# Side chain by side chain: a minibinder for a MerR family regulator

The starting design is a helical minibinder of 72 residues, modelled against a MerR family DNA-binding transcriptional regulator from Bacillales.

Target sequence: MKIGELSRRTGASIRSLRYYEAQGLIAPLRESNGYREYSPMAEDQVRTIRFYLQLGLTTEQIAGFLNCVLSRPETFCTEVLPVYESKLADIEAQIAQLKRIRDNLVDRISSFRGESEQGEGVSTRDERSERYEF

Starting binder: SLIERAIALKTLDELAEFAKKNPENASEYILRYHKKHGKASLAEKRRFVEIAQKYGKYENDIRKLALIIYAD

In silico complex, binder last:
């Protein structure tokens, strides 16, 4: 397939695909008379690269991991482990925050439904000012 | 088709023999086998890459296979 179709199938921009190629993470099957053509395997490869990026790896870390598993198939390649642990900690913090929001909403909904008064619920909120998004 | 024959195989030894007989697209057959049979242990992932390195013709295809297999 051509780079335009690979872009449409994977959701990766042509600019991103060219960047992945420059980093050695993808390669065209053959250049035929100035056209780049990619195998069906390239579609899976691009989806995999995007998955790793979502986990917080850089393209250099992806390439380093790939070189490790190809060079040392009998050993564990653990260079990505600290990146996964950091991402997991971030996800756990987000889950805790969402649980707090859920608990606060449960308390507010209960109060508005006119149920019999309970003892004081403890609600937490953060009232610090926030910057506007870009 | 050769893809249909590859994914119908039952064992990694059968896959290795198939890749040996069909080296031109060995890495693609291994990938399709993996996708059909689902979750692979680390030992199975290592075996897939070893089969491709031993019998496959194209270094870039072997690299592509390894990237995909170890993401799963």
């Amino acid at each position: 397939m051509k780079i335009g179709e690979l872009s449409r199938r994977t959701g990766a921009s042509i600019r991103s695909l060219r960047y992945y190629e420059a980093q050695g993470l993808i390669a065209p099957l053959r250049e035929s008379n100035g056209y780049r053509e990619y195998s069906p395997m390239a579609e899976d490869q691009v989806r995999t690269i995007r998955f790793y990026l979502q986990l917080g790896l850089t393209t250099e870390q992806i390439a380093g991991f790939l070189n490790c598993v190809l060079s040392r198939p009998e050993t564990f390649c653990t260079e990505v482990l600290p990146v996964y642990e950091s991402k997991l900690a971030d996800i756990e913090a987000q889950i805790a925050q969402l649980k707090r929001i859920r608990d606060n909403l449960v308390d507010r909904i209960s109060s508005f439904r006119g149920e019999s008064e309970q003892g004081e619920g403890v609600s937490t909120r953060d009232e610090r000012s926030e910057r506007y998004e870009f | 088709s050769l893809i249909e024959r590859a994914i119908a195989l039952k064992t990694l030894d059968e896959l290795a023999e198939f890749a040996k007989k069909n080296p031109e697209n060995a890495s693609e057959y291994i990938l399709r086998y993996h996708k059909k049979h689902g979750k692979a242990s680390l030992a199975e992932k290592r075996r897939f890459v070893e089969i491709a390195q031993k019998y496959g013709k194209y270094e870039n295809d072997i690299r592509k296979l390894a990237l995909i297999i170890y993401a799963d």

The binder's helix 5 supplies most of the interface, laying its side chains across a largely hydrophobic patch that includes target T48, I49, Y52, L66 and L70. Helices 3 and 4 flank it, and binder K35 forms a salt bridge with target D44.

All structures and binding effects here are computed predictions, not experimental findings. Each variant makes one or more replacements in the binder and is compared with the baseline, the best design so far.

## K20R

Problem: K20, in helix 2, has no steady contact with the target. Going by predicted binding, is K20R one to keep or toss?

Solution: Either, as binding is predicted to be unaffected. Arginine also stays clear of the target, and trading positive residues away from the interface probably changes little. The baseline keeps lysine.

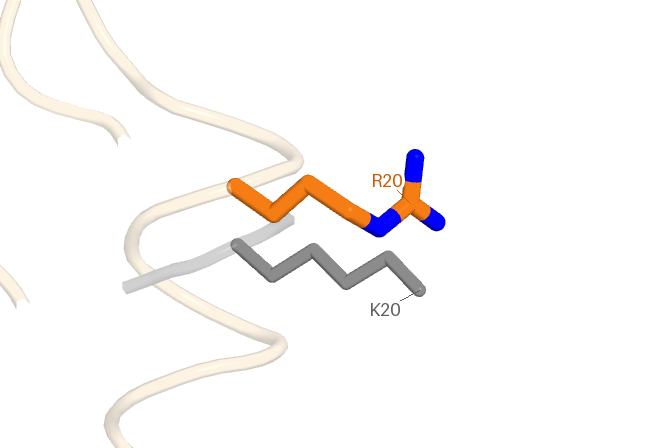
K20R is shown with the old side chain gray and the new one orange; target residues, blue in these close-ups, are too distant to be drawn here. Only one of the repeated predictions is pictured each time, with dashes for its possible hydrogen bonds; the description keeps to bonds found in a majority of the models.

## R63Y

Problem: R63, in helix 5, lies against target L66 and L70 and hydrogen-bonds to target N67. Which tag fits R63Y: better, worse or tie?

Solution: Worse, by prediction, so arginine stays. The variant cannot be placed reliably on the target. Arginine offers a flexible stem for the leucines and a polar tip for the asparagine, a pairing that a rigid ring may struggle to reproduce.

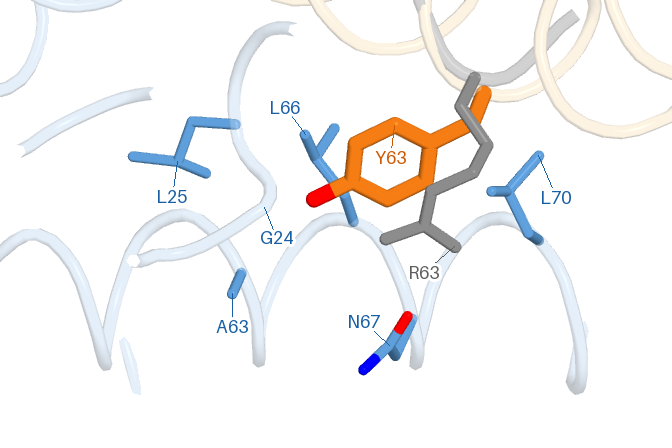
R63Y is shown with target residues including L66, N67 and L70.

## R46Y and Y70I

Problem: R46, in helix 4, touches target P73 and E74. Y70, in helix 5, meets target F65 and V69, and its backbone hydrogen-bonds to target Y52. Do R46Y and Y70I together reduce affinity?

Solution: Yes, predicted affinity falls, and both are dropped. The binding geometry becomes uncertain. Losing a positive charge near target E74 or an aromatic ring beside target F65 could be responsible, but the pair cannot be separated.

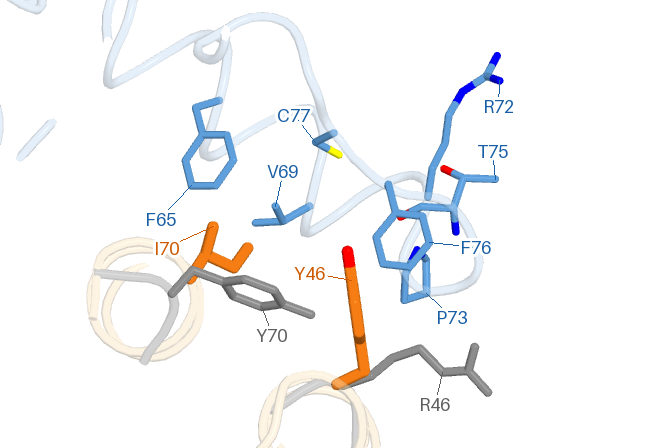
R46Y and Y70I are laid onto the baseline's pose, near target F65, V69, P73 and F76.

## L42S and Q53F

Problem: In helix 4, L42 rests against target F76, and Q53 hydrogen-bonds to the backbone of target L70. With L42S and Q53F, would the complex be more or less stable?

Solution: Less stable, the prediction says, and neither is kept. No dependable pose emerges. Serine gives up a hydrophobic surface and phenylalanine cannot make glutamine's hydrogen bond, so either might contribute.

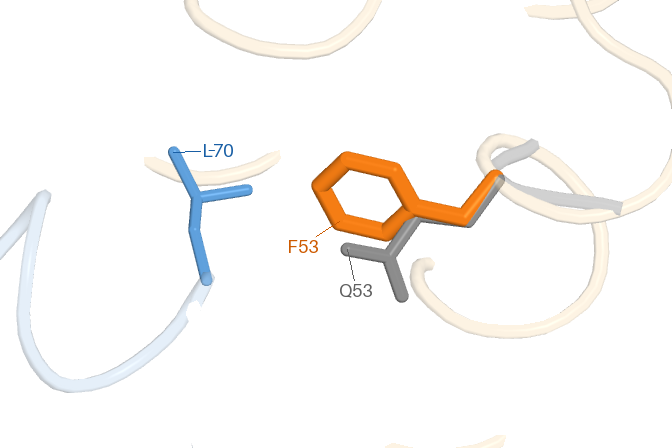
Q53F is laid onto the baseline's pose beside target L70.

## E50D

Problem: E50, in helix 4, only grazes target P73. Does E50D help, hurt or come out neutral?

Solution: It is neutral for predicted binding, and the baseline stands. Aspartate grazes the same proline, while binder Y58 picks up a contact with target R30. Shortening such a peripheral side chain while keeping its charge seems to matter little.

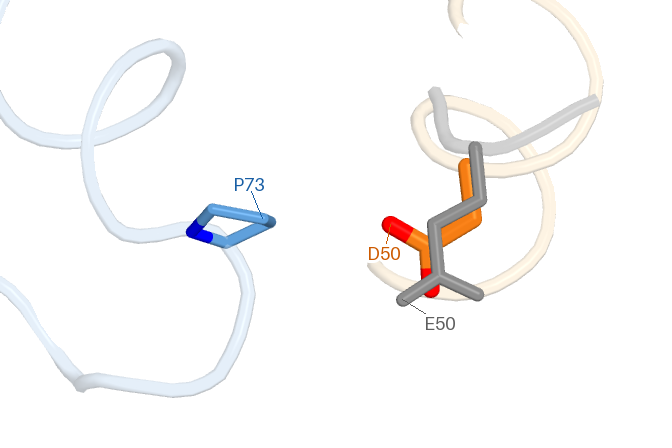
E50D is shown beside target P73.

## Y70W and A71Q

Problem: Y70 touches target F65 and V69, and its helix 5 neighbor A71 nestles against target T48 and Y52. Both hydrogen-bond through their backbones to that tyrosine. Do Y70W and A71Q raise binding?

Solution: They don't; they lower predicted binding and are set aside. The new contacts are unclear because the placement is unreliable. Both side chains grow, which may crowd this end of the helix, though neither can be singled out here.

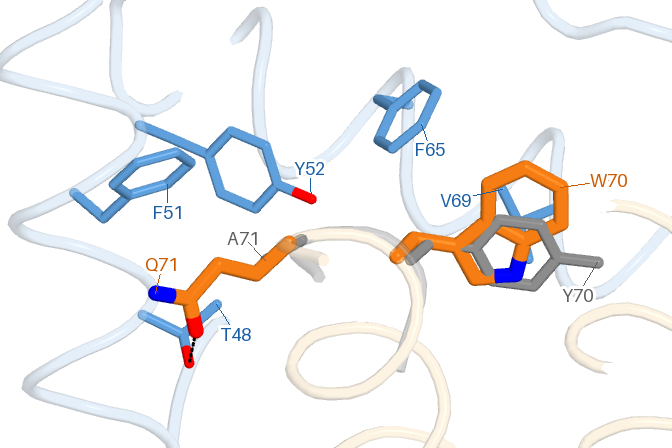
Y70W and A71Q are shown with target T48, F51, Y52, F65 and V69.

## V49I

Problem: V49, in helix 4, just brushes target L70. Should V49I be kept or tossed?

Solution: Either, since modelled binding holds level; the baseline retains valine. Isoleucine's extra carbon apparently brings no real packing against that leucine. Binder R46 gains a hydrogen bond to the backbone of target P73, without a clear benefit.

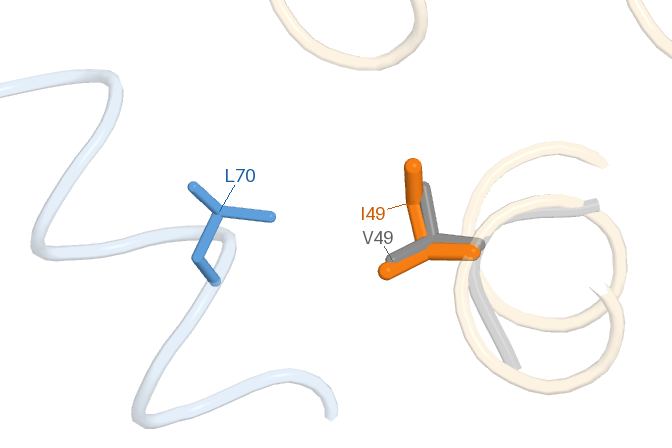
V49I is shown beside target L70.

## Q53I

Problem: Q53 reaches from helix 4 to hydrogen-bond with the backbone of target L70. Is Q53I better, worse or a tie?

Solution: Worse in the prediction, so glutamine remains. The binder no longer settles into a trustworthy pose. Neither isoleucine nor the earlier phenylalanine has a polar side chain, which suggests that the hydrogen bond helps hold the present arrangement.

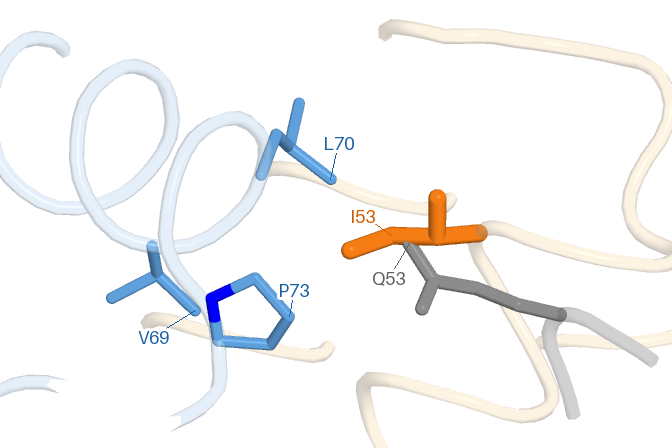
Q53I is shown with target V69, L70 and P73.

## I68L

Problem: I68, in helix 5, sits against target D44 and Q45. Does I68L reduce affinity?

Solution: No, predicted affinity rises, and I68L enters the baseline. Leucine keeps those contacts and also reaches target M41 and T48, although binder Y70 loses its backbone hydrogen bond to target Y52. Leucine branches farther from the backbone than isoleucine, which probably fits this surface better and also suits a helix.

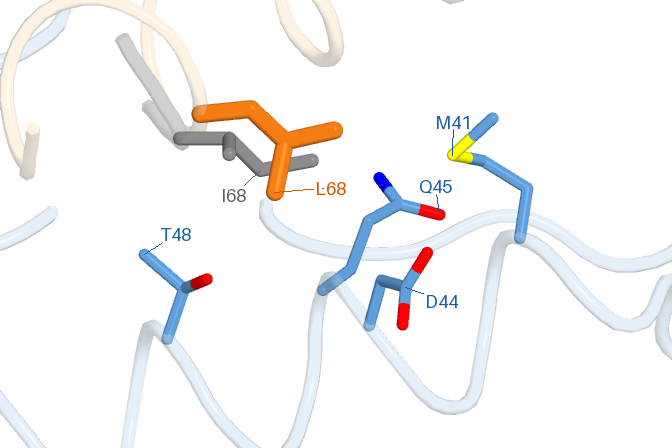
I68L is shown with target M41, D44, Q45 and T48.

## K64E and L67A

Problem: In helix 5, K64 now touches target M41 and Q45. L67 sits among target Q45, T48, I49, Y52 and L66, with its backbone hydrogen-bonded to Y52. Would K64E and L67A make the complex more or less stable?

Solution: Far less stable, as modelled, and both are discarded. No convincing placement is found. Alanine strips most of a central hydrophobic side chain, while glutamate reverses a charge near acidic target D44. Either could be costly.

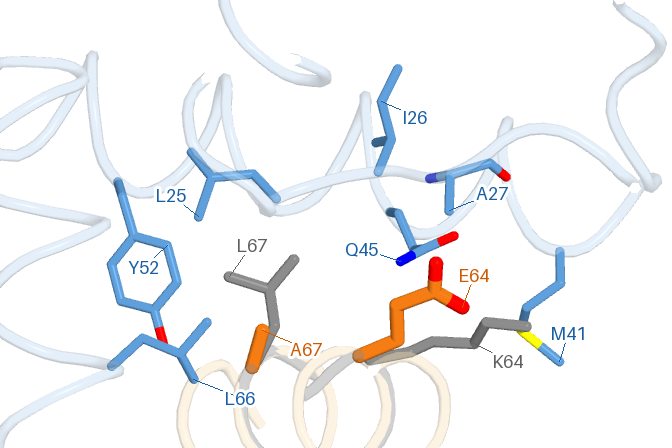
K64E and L67A are laid onto the baseline's pose, with target residues including M41, Q45, Y52 and L66.

## L67G

Problem: L67 occupies the patch formed by target Q45, T48, I49, Y52 and L66. How does L67G alone rate: helpful, harmful or neutral?

Solution: It hurts predicted binding badly, so leucine stays. The pose is again in doubt. Glycine leaves the patch unfilled and tends to loosen helices. Both variants that shrink this residue fare very poorly, consistent with leucine acting as an anchor.

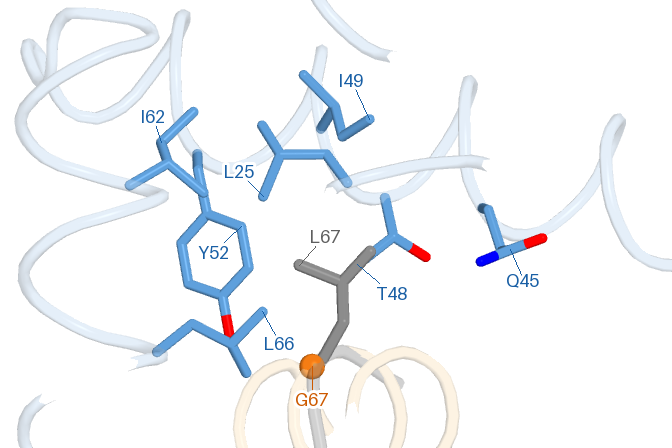
L67G is laid onto the baseline's pose among target residues including T48, I49, Y52 and L66.

## F48M and A71S

Problem: F48, in helix 4, makes no lasting target contact. A71 touches target Y52 and hydrogen-bonds to it through the backbone. Do F48M and A71S raise binding?

Solution: They don't; predicted binding drops sharply, and neither is adopted. The complex has no well-defined geometry. Methionine might disturb the binder's own packing, or serine's hydroxyl might sit poorly against the target ring. The contacts do not settle which.

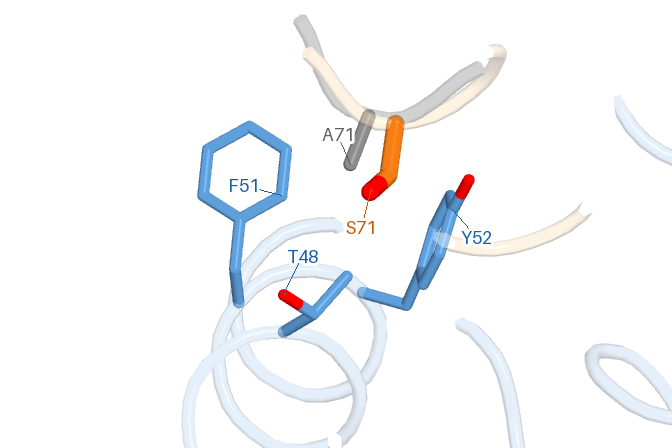
A71S is laid onto the baseline's pose near target T48, F51 and Y52.

## Y70W

Problem: Y70 now contacts target F65 and V69. Is Y70W on its own one to keep or toss?

Solution: Toss it, because predicted binding worsens. The variant's position on the target is uncertain. Along with the earlier variants carrying isoleucine or tryptophan here, this hints that the site prefers tyrosine's particular shape. Tryptophan alone might also account for the earlier loss with A71Q.

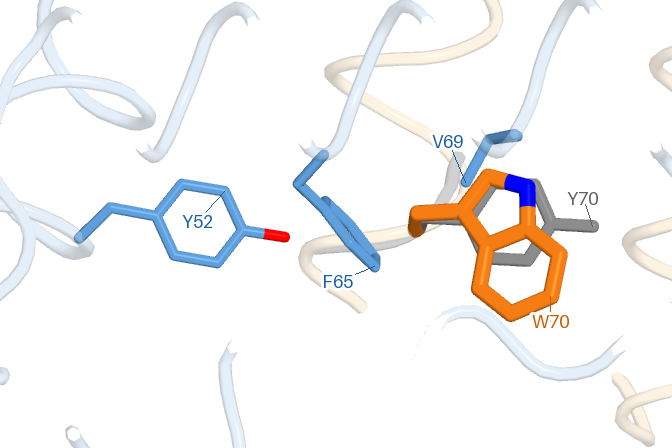
Y70W is shown with target Y52, F65 and V69.

## E28Y and K64W

Problem: E28, in helix 3, has no persistent target contact, while K64 lies against target M41 and Q45. Does the variant with E28Y and K64W earn better, worse or tie?

Solution: Better, by a large predicted margin, and both join the baseline. Y28 covers target P40 and M41. W64 reaches target Q45, T48, I49, I62 and L66, and hydrogen-bonds to the backbone of target L25.

The binder also shifts. Its L31 meets target D44, its Y58 meets target L29, and its N60 hydrogen-bonds to the backbone of target L25. Meanwhile, binder Q53 loses its hydrogen bond, and binder L67 leaves target Q45 and T48. The two rings probably bury more hydrophobic surface, with tryptophan's NH adding a polar tether, but neither replacement can take sole credit.

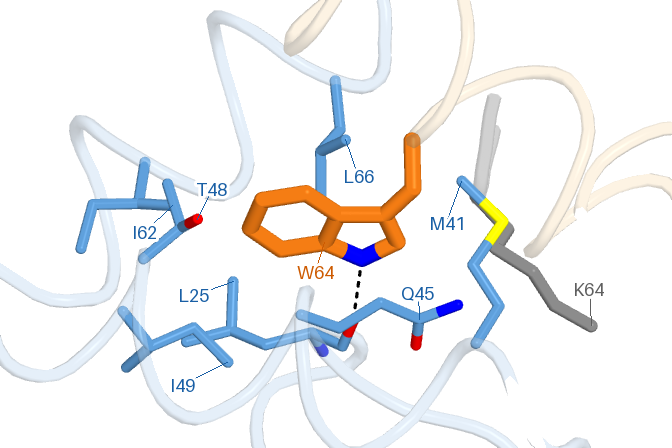
K64W is shown with target L25, M41, Q45, T48, I49, I62 and L66.

## N60V and W64N

Problem: In helix 5, N60 and W64 both hydrogen-bond to the backbone of target L25. N60 also touches target I26 and A27, while W64 fills the pocket around target I49, I62 and L66. Do N60V and W64N reduce affinity?

Solution: Yes, affinity is expected to decrease, so the baseline holds. V60 touches only target A27, and N64 only target Q45. The pose shifts, and binder R32 gains a salt bridge with target D44, but binder Q53 and I62 leave target L70 and binder D61 loses its bond to target Q45. The vacated pocket and lost backbone bonds are likely causes, in unknown shares.

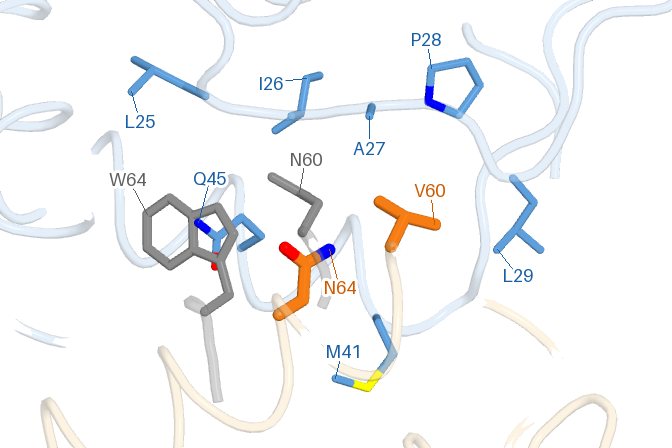
N60V and W64N are shown with target residues including L25, I26, A27 and Q45.

## Q53Y

Problem: Q53 now leans on target L70 without a hydrogen bond. Would Q53Y leave the complex more or less stable?

Solution: About equally stable, by prediction, and glutamine is retained. Tyrosine finds no steady target partner. Binder N60 switches its hydrogen bond to target Q45, and binder R63 leaves target L70 and bonds to the backbone of target G24. Position 53 may be more forgiving now because the shift has already removed its hydrogen bond.

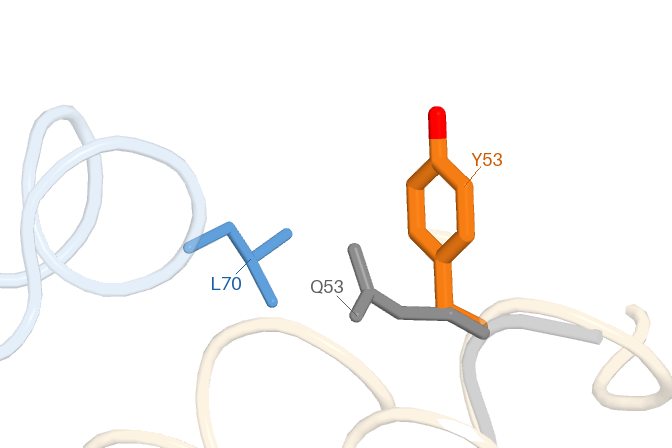
Q53Y is shown beside target L70.

## D61N

Problem: D61, in helix 5, hydrogen-bonds to target S39 and Q45 and touches target M41. Does D61N help, hurt or stay neutral?

Solution: It is neutral in the model, so aspartate stays. Asparagine keeps the contacts with target M41 and Q45, but not S39. Binder S27 reaches target M41, and binder R63 redirects its hydrogen bonding to the backbone of target L66 and N67. The negative charge appears dispensable.

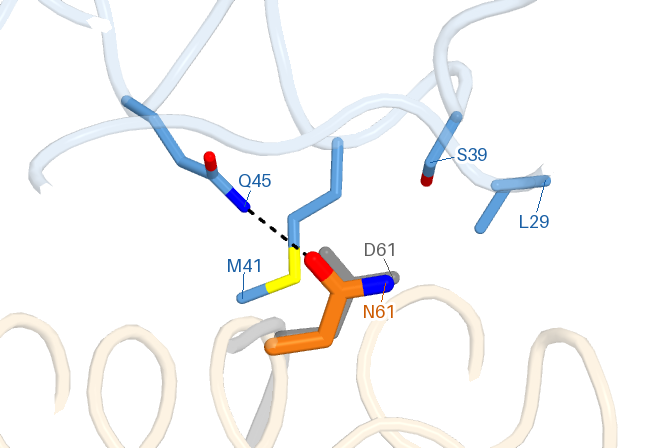
D61N is shown with target L29, S39, M41 and Q45.

## L31I

Problem: L31, in helix 3, rests against target M41 and D44. Does L31I raise binding?

Solution: It doesn't; predicted binding is flat, and leucine remains. Isoleucine merely skims target D44, and binder N60 trades target L25 and I26 for a hydrogen bond to Q45. Binder S27 now touches target M41 and binder R32 forms a salt bridge with target D44, which may compensate.

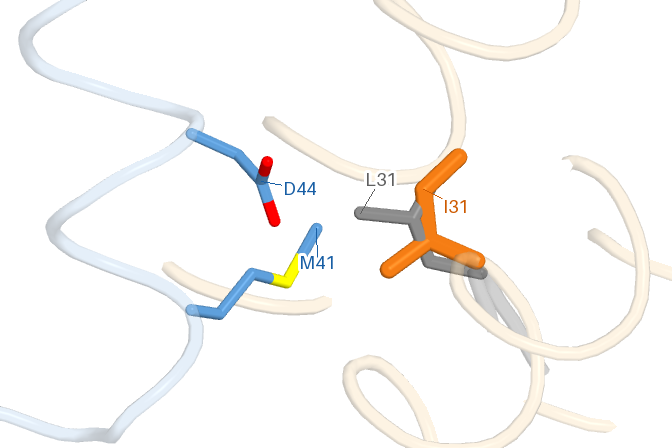
L31I is shown with target M41 and D44.

## What the target wants

The best design carries E28Y, K64W and I68L. Its predicted binding is far better than the start's, and its interface is modelled with confidence.

Final binder: SLIERAIALKTLDELAEFAKKNPENASYYILRYHKKHGKASLAEKRRFVEIAQKYGKYENDIRWLALLIYAD

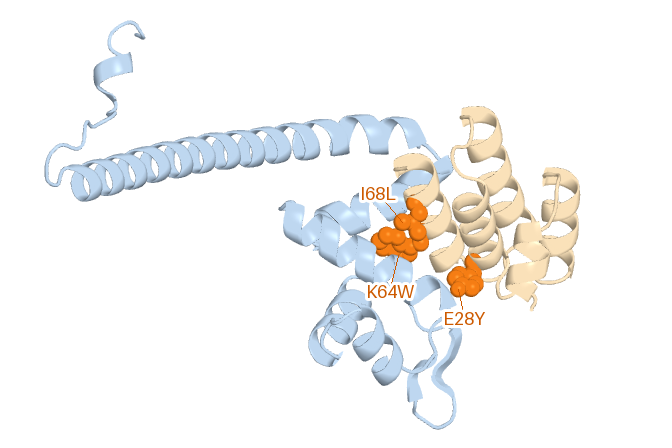
The final complex has the target in pale blue and the binder in pale orange, with side chains that differ from the start as orange spheres.

The predictions favor a hydrophobic face on the binder's helix 5. W64 fills the pocket around target I49, I62 and L66 while hydrogen-bonding to the backbone at its edge. L67 ends up against target Y52, L66 and F76, and leucine is preferred to isoleucine at binder position 68, beside target T48. In helix 3, Y28 covers target P40 and M41, though its benefit is seen only together with W64.

Around this core, the favored design keeps polar partners: binder K35 for target D44, R63 for target N67, and N60 for the backbone of target L25. Binder position 61 accepts aspartate or asparagine, and conservative replacements at 20, 31, 49 and 50 make little predicted difference.

The predictions argue against shrinking binder L67, or putting tyrosine at 63 or tryptophan at 70. They also disfavor removing binder N60 and W64 together, and replacing Q53 with a nonpolar residue while it holds a backbone hydrogen bond. Alanine is the cautious choice at binder position 71, although its replacements appear only in pairs.